Side-chain edits in a nanobody directed at a grapevine ADP-ribosyl cyclase

The surface that the nanobody covers on its target, an ADP-ribosyl cyclase/cyclic ADP-ribose hydrolase from Vitis, combines exposed aromatic rings with acidic and basic side chains on helices and nearby loops. All structures here are modeled rather than measured, and every effect on binding is a prediction drawn from them.

Target sequence: MASTSICRASSTSSNPRSYDVFLSFRGGDTRKNFTDHLYTTLATHGIHTFRDDEELEKGGDIAADLSRAIEESRIFIIIFSKNYAYSRWCLNELLKIIECMTRKESMVVPIFYHVPPRDVRNQSGSFDDAFTFHEKDADQKKKEMVEKWRIALTKAANISGWHVENQ

Starting nanobody: DVQLQASGGGSVQAGGSLRLSCVASQNISRFFVMGWYRQVPGSQRERVALIIDDDAVYAGSVEGRFTISRDNAKNSIYLQMNNLKPEDSAVYYCRASNLYDYWGQGTQVTVSS

The predicted pose of the binder on its target:
């Protein structure tokens, strides 16, 4: 059992650039209609930004890059969207971000993109739907992981953030 | 835009069967999750069944009696309801979801003793 987290363990990195912002999002929901625009705007202003897009990370060995990006990021922007919680990748990443925030007091900015914050906080609506699939035929280990994911979502949703609604 | 047409409701006696249909105006492969919900007057709409690709989940009260399925060629999902009980009486709504939720107009199911 490690006594340090990803956010504290990488003090000896040889990477010449740290990240200012880490974007956590579900690409299928937000990439073209929000996340790419946010990324481009940040990049145009010289803000070094990591995009953790589950769809772009398939088939690559990016676990080390993810750990380094989280450790080296100053601000975490988490873009919650209707299908965010269906992705085990996004949920596991969220666990790492929340652990880092709890120990380092890193800045976390939730964006509630076309989802009410209460759905994230309480895992209701589409978030409950997602957990129904995660809980299908779950053994004890999976149930414990599901509970960690739920706790992380609740913690993230209790942080002051921005609600984006399209009406 | 996206329109969902629910049909197949009606009146049956307890123990009977009905098959609900929901036809989408667009290719249903565009939706991440689809499903069926039901509502009785004065209550909140409750989830009955959801489907993602071939994977389905059911409310405990209908598991073993109801089967959700989809047919991409017909842009449709279905709910086969067997061994119906009076407590299954409700308006049934189909739902399709990607970034947004789309709902059908509902179809009434009435199960008499």
């Amino acid at each position: 059992m490690a006594s340090t987290s990803i956010c504290r363990a990488s003090s000896t990195s040889s990477n010449p650039r740290s990240y200012d912002v880490f974007l956590s999002f579900r690409g299928g929901d937000t990439r073209k209609n929000f996340t790419d625009h946010l990324y481009t705007t940040l990049a145009t202003h010289g803000i070094h930004t990591f995009r953790d897009d589950e769809e772009l990370e398939k088939g690559g060995d990016i676990a080390a890059d993810l750990s380094r990006a989280i450790e080296e990021s100053r601000i975490f922007i988490i873009i919650f969207s209707k299908n965010y919680a269906y992705s085990r990748w996004c949920l596991n990443e969220l666990l790492k971000i929340i652990e880092c925030m709890t120990r380092k007091e890193s800045m976390v900015v939730p964006i509630f993109y076309h989802v009410p914050p209460r759905d994230v906080r309480n895992q209701s609506g589409s978030f409950d739907d997602a957990f129904t699939f995660h809980e299908k035929d779950a053994d004890q280990k999976k149930k414990e992981m599901v509970e960690k994911w739920r706790i992380a979502l609740t913690k993230a949703a209790n942080i002051s953030g921005w609600h984006v609604e399209n009406q | 835009d996206v329109q969902l047409q629910a049909s197949g409701g009606g009146s049956v006696q307890a123990g009977g069967s009905l098959r609900l249909s929901c036809v989408a105006s667009q290719n249903i492969s565009r939706f991440f999750v689809m499903g069926w919900y039901r509502q009785v007057p004065g209550s909140q709409r409750e989830r009955v069944a959801l489907i993602i690709d071939d994977d389905a989940v059911y409310a405990g009260s209908v598991e073993g009696r109801f089967t959700i399925s989809r047919d991409n060629a017909k842009n449709s999902i279905y709910l086969q309801m067997n061994n119906l009980k009076p407590e299954d009486s409700a308006v049934y709504y189909c739902r399709a979801s990607n970034l947004y939720d789309y709902w059908g107009q509902g179809t009434q199911v009435t199960v008499s003793s």

Residues are numbered sequentially along each chain, not by an antibody scheme. In the starting model, binder F32 in CDR1 and L50, I52, D55 and V57 in CDR2 gather around the target's aromatic residues Y86 and F133. Binder R47, in the framework, forms salt bridges with target D128 and D129, and R95, in CDR3, also pairs with D129. Target K82 and K136 are met by binder D101 and D55, respectively. Binder L99 and Y100, in CDR3, reach a further patch made up of target Y113, H114 and N166.

Each round makes one edit to the reference, meaning the best design so far, and is compared with it. The starting nanobody is the first reference.

Round 1. I51D, in CDR2, is predicted to weaken binding sharply. The original isoleucine only grazes target F133, yet with aspartate the complex can no longer be modeled with confidence. So small a contact does not explain the loss. Position 51 may matter more for supporting the loop that holds binder L50 and I52. The edit is dropped.

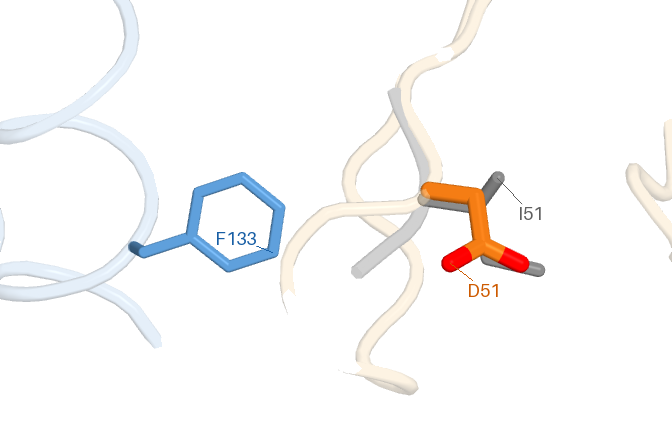
I51D beside target F133, with the variant laid onto the earlier pose; in all close-ups the old side chain is gray, the new one orange and target residues blue. Only one of the repeated predictions is pictured each time, with dashes for its possible hydrogen bonds; only those that persist from model to model count as bonds in the text.

Round 2. With V33Y, in CDR1, predicted binding is essentially unchanged. Valine makes marginal contact with target Y86, whereas tyrosine lies against target K148 and I151, and the nanobody adopts a different pose. The tie is therefore between two binding arrangements and does not show that tyrosine fits the original one. The reference keeps V33.

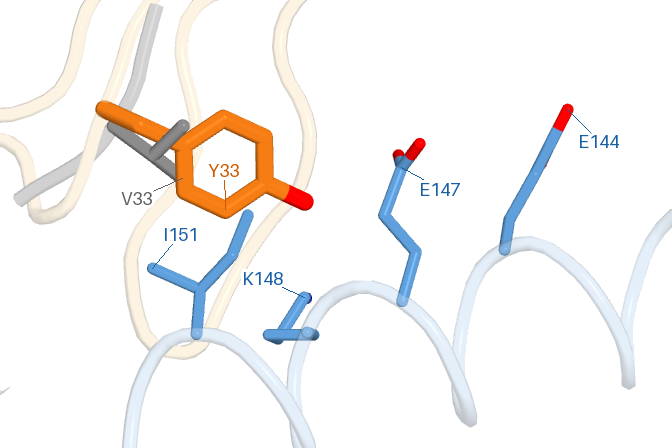
V33Y with target E144, E147, K148 and I151, the old binder laid onto the new pose.

Round 3. I52W, in CDR2, is computed to be highly unfavorable. Isoleucine rests against both target Y86 and F133, and the tryptophan variant has no reliable placement on the target. Although an indole ring might seem a natural partner for aromatic residues, it is probably too broad and rigid for this space. The edit is discarded.

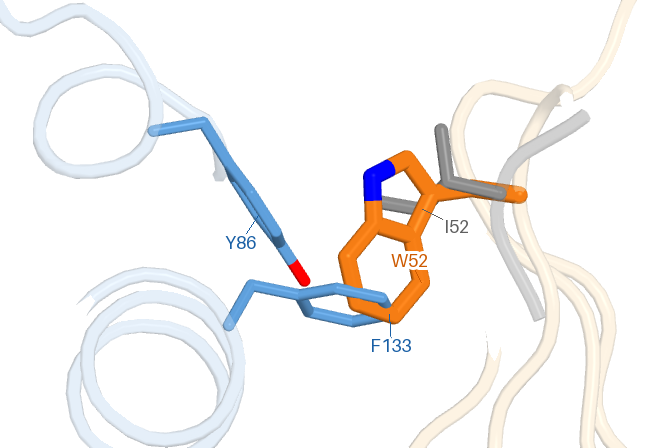
I52W with target Y86 and F133, the variant laid onto the earlier pose.

Round 4. I51L, in CDR2, is predicted to diminish binding greatly. Leucine preserves the size and nonpolar character of the isoleucine that brushes target F133, but the modeled pose becomes uncertain, as it does with aspartate. Hydrophobicity alone is thus insufficient. The branching of isoleucine close to the backbone may help set the shape of CDR2, though the contacts cannot confirm this. I51 stays.

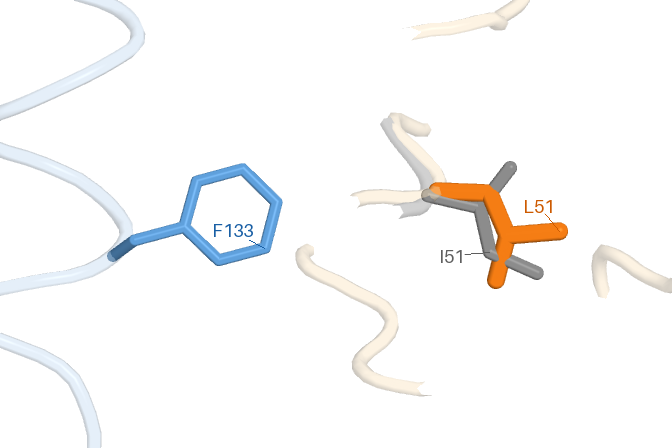
I51L near target F133, the variant laid onto the earlier pose.

Round 5. For F32Q, in CDR1, predicted binding is much reduced. The phenyl ring lies against target N83 and Y86, and no dependable pose emerges once glutamine replaces it. A flexible, polar amide is presumably a poor substitute for a nonpolar surface next to the ring of Y86. The edit is not retained.

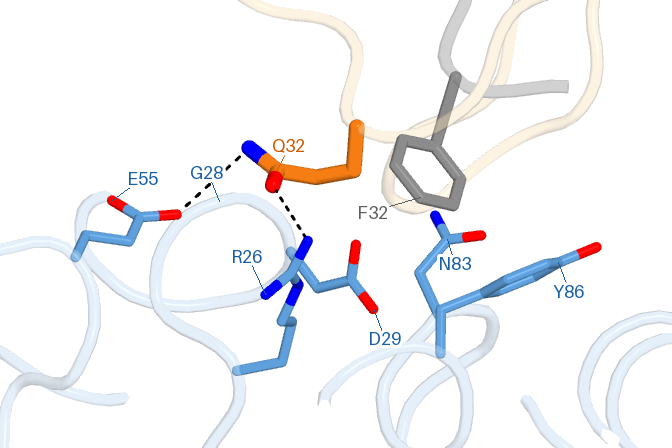
F32Q amid target R26, D29, N83 and Y86.

Round 6. Y100T, in CDR3, is predicted to strengthen binding. Tyrosine contacts target H114 and hydrogen-bonds to N166, while threonine gives up both and only skims target K82. The surrounding contacts change too: binder S97 gains a hydrogen bond to K82, and binder L99 leaves target Y113 and settles against D29. Binder R95 also comes close to K82, a potentially repulsive pairing of positive charges. The smaller residue appears to let CDR3 sit better around K82, outweighing what is lost. This variant becomes the reference.

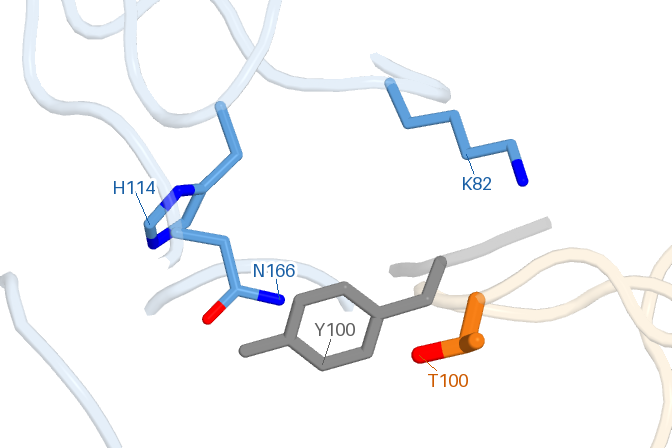
Y100T with target K82, H114 and N166.

Round 7. L99Y, in CDR3, is computed to be strongly unfavorable. In the reference, leucine lies against target D29, and with tyrosine the model gives no trustworthy arrangement of the two proteins. A longer, stiffer side chain may be hard to accommodate in this part of the loop. The reference retains L99.

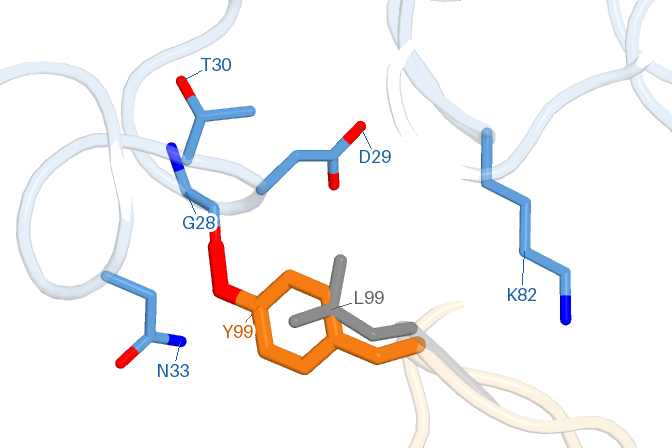
L99Y with target G28, D29, N33 and K82.

Round 8. I52R, in CDR2, is predicted to boost binding substantially. Arginine contacts the same target residues as isoleucine, Y86 and F133, and forms no salt bridge. In CDR1, however, binder F32 gains contact with target R26 and binder V33 with F133. Arginine can lay its flexible chain along aromatic rings, and its positive end can interact favorably with their faces. That chemistry, together with the closer fit of CDR1, could explain why it suits a site where tryptophan does not. The edit joins Y100T in the reference.

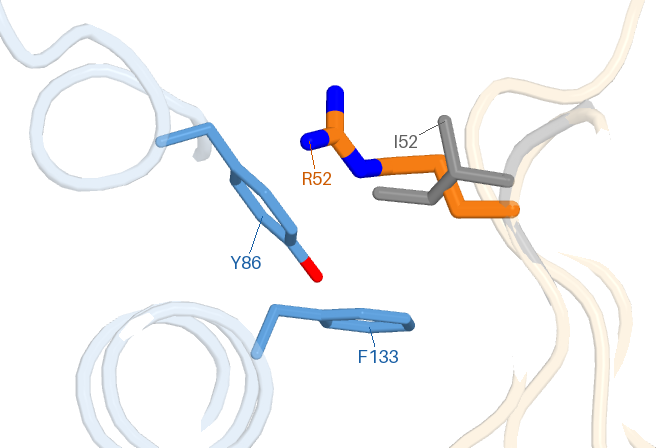
I52R with target Y86 and F133.

Round 9. Predicted binding is greatly reduced by L50S, in CDR2. Leucine spans target D129 and F133, but serine reaches only F133, and the hydrogen bond from binder R47 to target T132 disappears. The short, polar side chain probably leaves a gap against this helix and disturbs the neighboring polar contact. The edit is dropped.

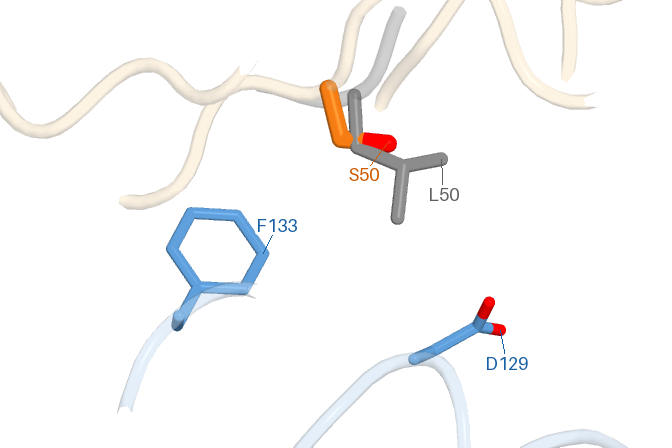
L50S with target D129 and F133.

Round 10. V33L, in CDR1, leaves predicted binding about the same. Leucine maintains the contact that valine makes with target F133, while binder F32 loses its contact with target R26. The position seems to tolerate a slightly larger aliphatic group without profiting from it. V33 remains in the reference.

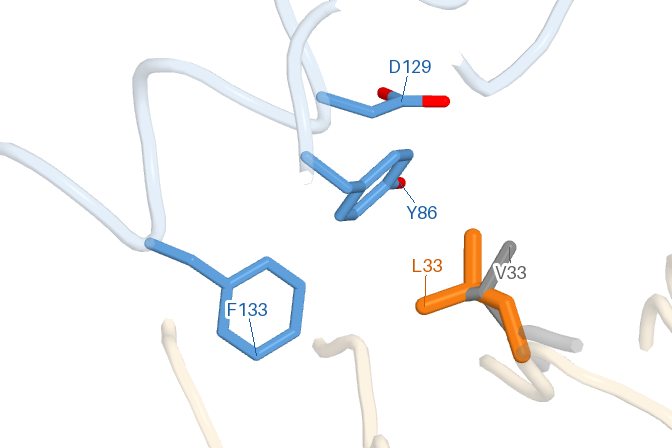
V33L with target Y86, D129 and F133.

Round 11. V33F, in CDR1, is predicted to weaken binding severely. Valine sits against target F133, and the phenylalanine variant cannot be positioned with confidence. Together with the tolerance of leucine and the altered pose seen with tyrosine on an earlier reference, this suggests that an aromatic ring at position 33 does not fit the present binding arrangement. The edit is set aside.

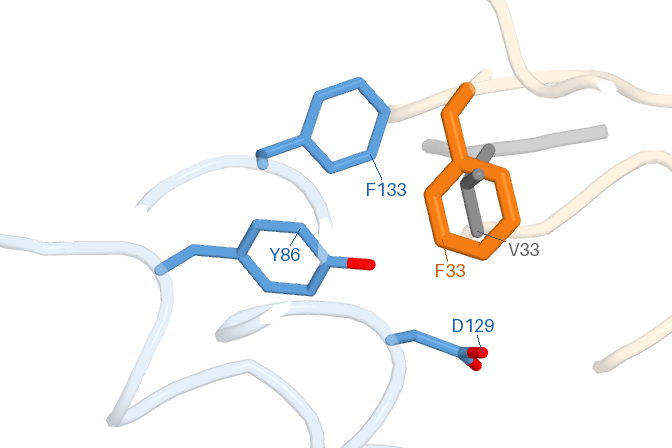
V33F with target Y86, D129 and F133.

Round 12. D101H, in CDR3, is computed to be very unfavorable. Aspartate forms a salt bridge with target K82, and the histidine variant yields no credible pose. Histidine is bulkier and mostly uncharged at neutral pH, so it is unlikely to replace a carboxylate as the lysine's partner. D101 is kept.

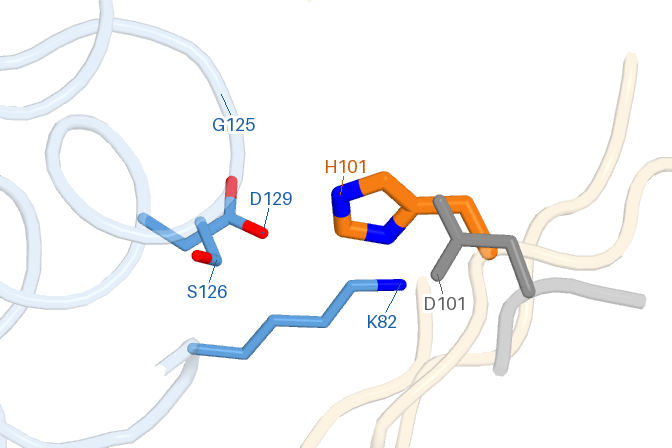
D101H with target K82, G125, S126 and D129.

Round 13. With D101Q, predicted binding is again sharply reduced. Glutamine makes only slight contact with target K82, and the salt bridge is gone. Binder R95 is no longer close to K82, but relief of that like-charge pairing evidently does not compensate. Since both histidine and glutamine fare poorly, the negative charge is the likely requirement at this CDR3 position. The reference is unchanged.

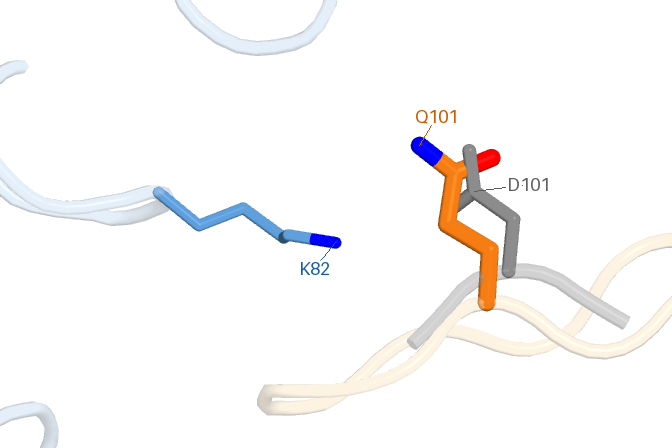
D101Q beside target K82.

Round 14. L50T, in CDR2, is predicted to diminish binding. Like serine, threonine keeps the contact with target F133 but loses the one with D129, and binder R47 again loses its hydrogen bond to target T132. The penalty is milder than with serine, perhaps because the extra methyl group restores some of leucine's nonpolar bulk. The edit is not carried forward.

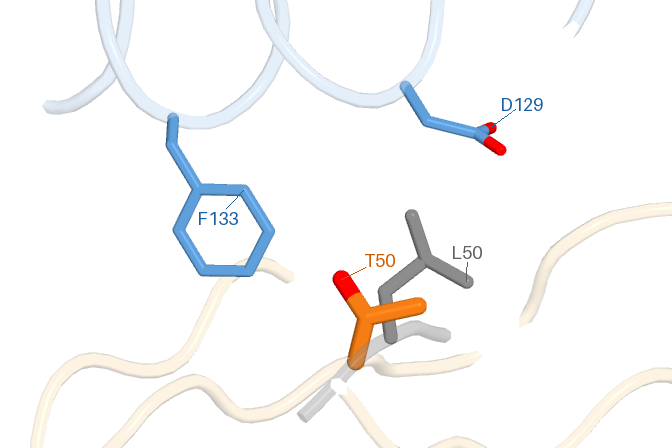
L50T with target D129 and F133.

Round 15. L50F is computed to be highly unfavorable. Phenylalanine touches target D129 and F133 just as leucine does, yet the hydrogen bond between binder R47 and target T132 is lost once more. Reaching the same partners is therefore not enough. The flat ring may hold the helix at a spacing that suits the nearby contacts less well. L50 stays.

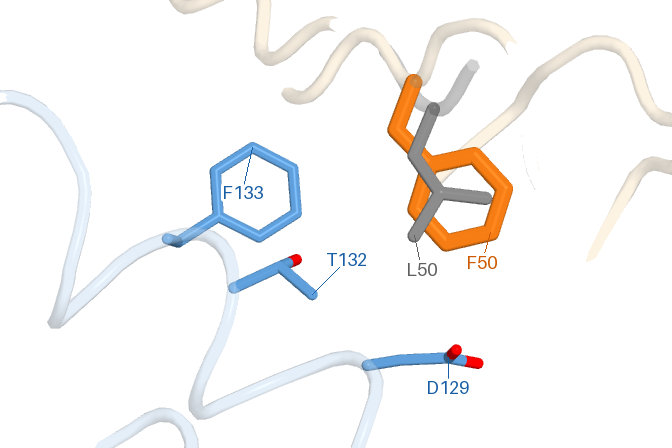
L50F with target D129, T132 and F133.

Round 16. Predicted binding is much reduced with L50Y. Leucine's contacts with target D129 and F133 give way to a complex whose geometry is uncertain. With smaller polar residues and larger aromatic ones all disfavored, position 50 appears to need a side chain close to leucine in size and shape. The edit is discarded.

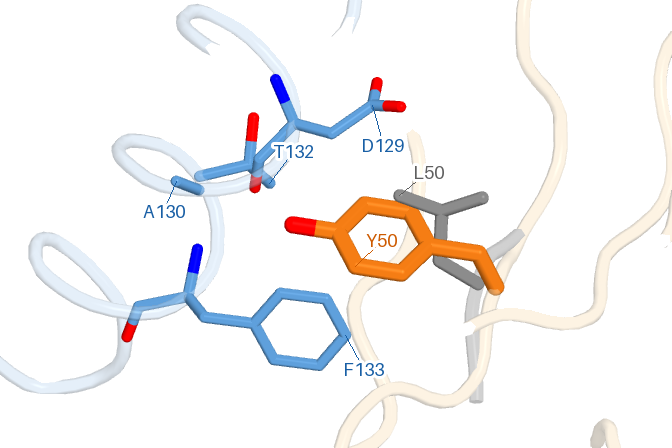
L50Y with target D129, A130, T132 and F133, the variant laid onto the earlier pose.

Round 17. With F32I, in CDR1, predicted binding is improved. Isoleucine retains the contacts with target N83 and Y86 and gives up the one with R26, while neighboring binder V33 gains contact with Y86. Unlike glutamine, isoleucine keeps the position nonpolar, and its compact shape may let CDR1 close more snugly on Y86. The edit is added to the reference.

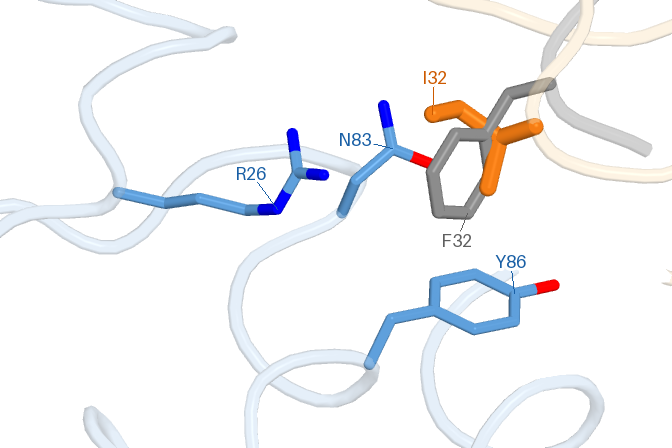
F32I with target R26, N83 and Y86.

Round 18. L99Y, in CDR3, now made on a reference that also carries I52R and F32I, is predicted to weaken binding, though less severely than in round 7. Leucine contacts target D29, and its backbone hydrogen-bonds to target K82. Tyrosine lies against target G28 and D29 and hydrogen-bonds to the backbone of G28, but the bond to K82 is lost. The new contacts seem to come at the expense of the loop's seating on K82. The reference keeps L99.

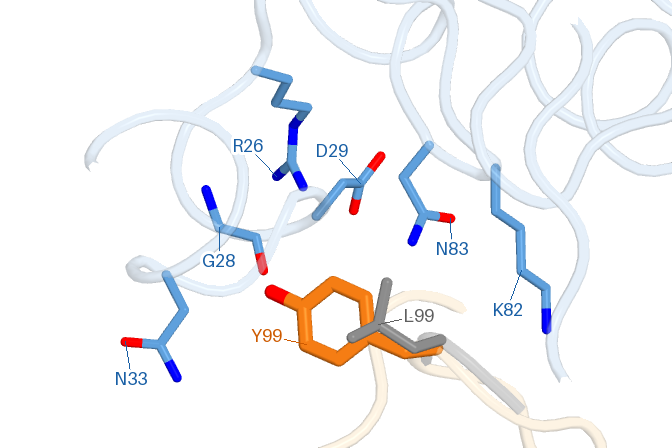
L99Y with target G28, D29, K82 and N83.

The best design overall carries F32I, I52R and Y100T. Its predicted binding is greatly improved over that of the starting nanobody, and its interface is modeled with confidence.

Final nanobody: DVQLQASGGGSVQAGGSLRLSCVASQNISRFIVMGWYRQVPGSQRERVALIRDDDAVYAGSVEGRFTISRDNAKNSIYLQMNNLKPEDSAVYYCRASNLTDYWGQGTQVTVSS

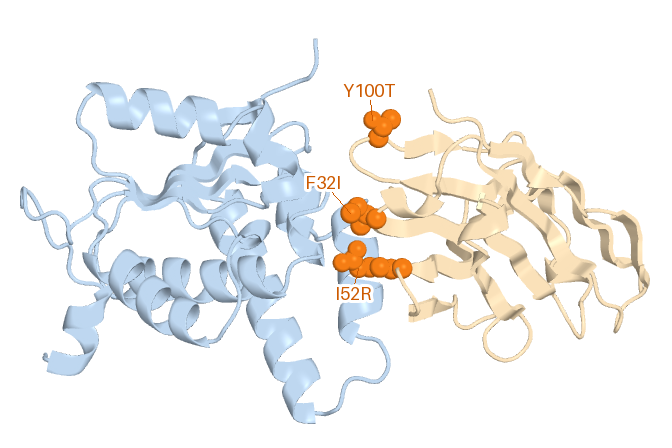
The whole final complex, with the target pale blue, the binder pale orange and the side chains that differ from the start as orange spheres.

The predictions favor a binder that covers target Y86 and F133 with closely fitting, nonaromatic side chains. Among the residues tried, isoleucine does best at binder position 32, valine or leucine at 33, leucine at 50 and arginine at 52, where the largest gain occurs. Isoleucine is also preferred at 51 despite having little direct contact with the target.

Around this aromatic patch, the models favor complementary charges. Binder R47 pairs with target D128 and D129 and hydrogen-bonds to T132, R95 pairs with D129, and D55 pairs with K136, while V57 lies against T132, F133 and K136. These binder positions are not edited, so their importance is inferred from structure alone. The evidence is more direct at target K82, which appears to need the carboxylate of binder D101 and also hydrogen-bonds to S97 and the backbones of N98 and L99. Leucine at 99 and the small threonine at 100 suit this arrangement of CDR3.

The predictions argue against aromatic rings at binder positions 33, 50, 52 and 99, polar replacements at 32 and 50, substitution of I51, and loss of the negative charge at 101. On this surface they reward shape and charge that match the target more than added bulk.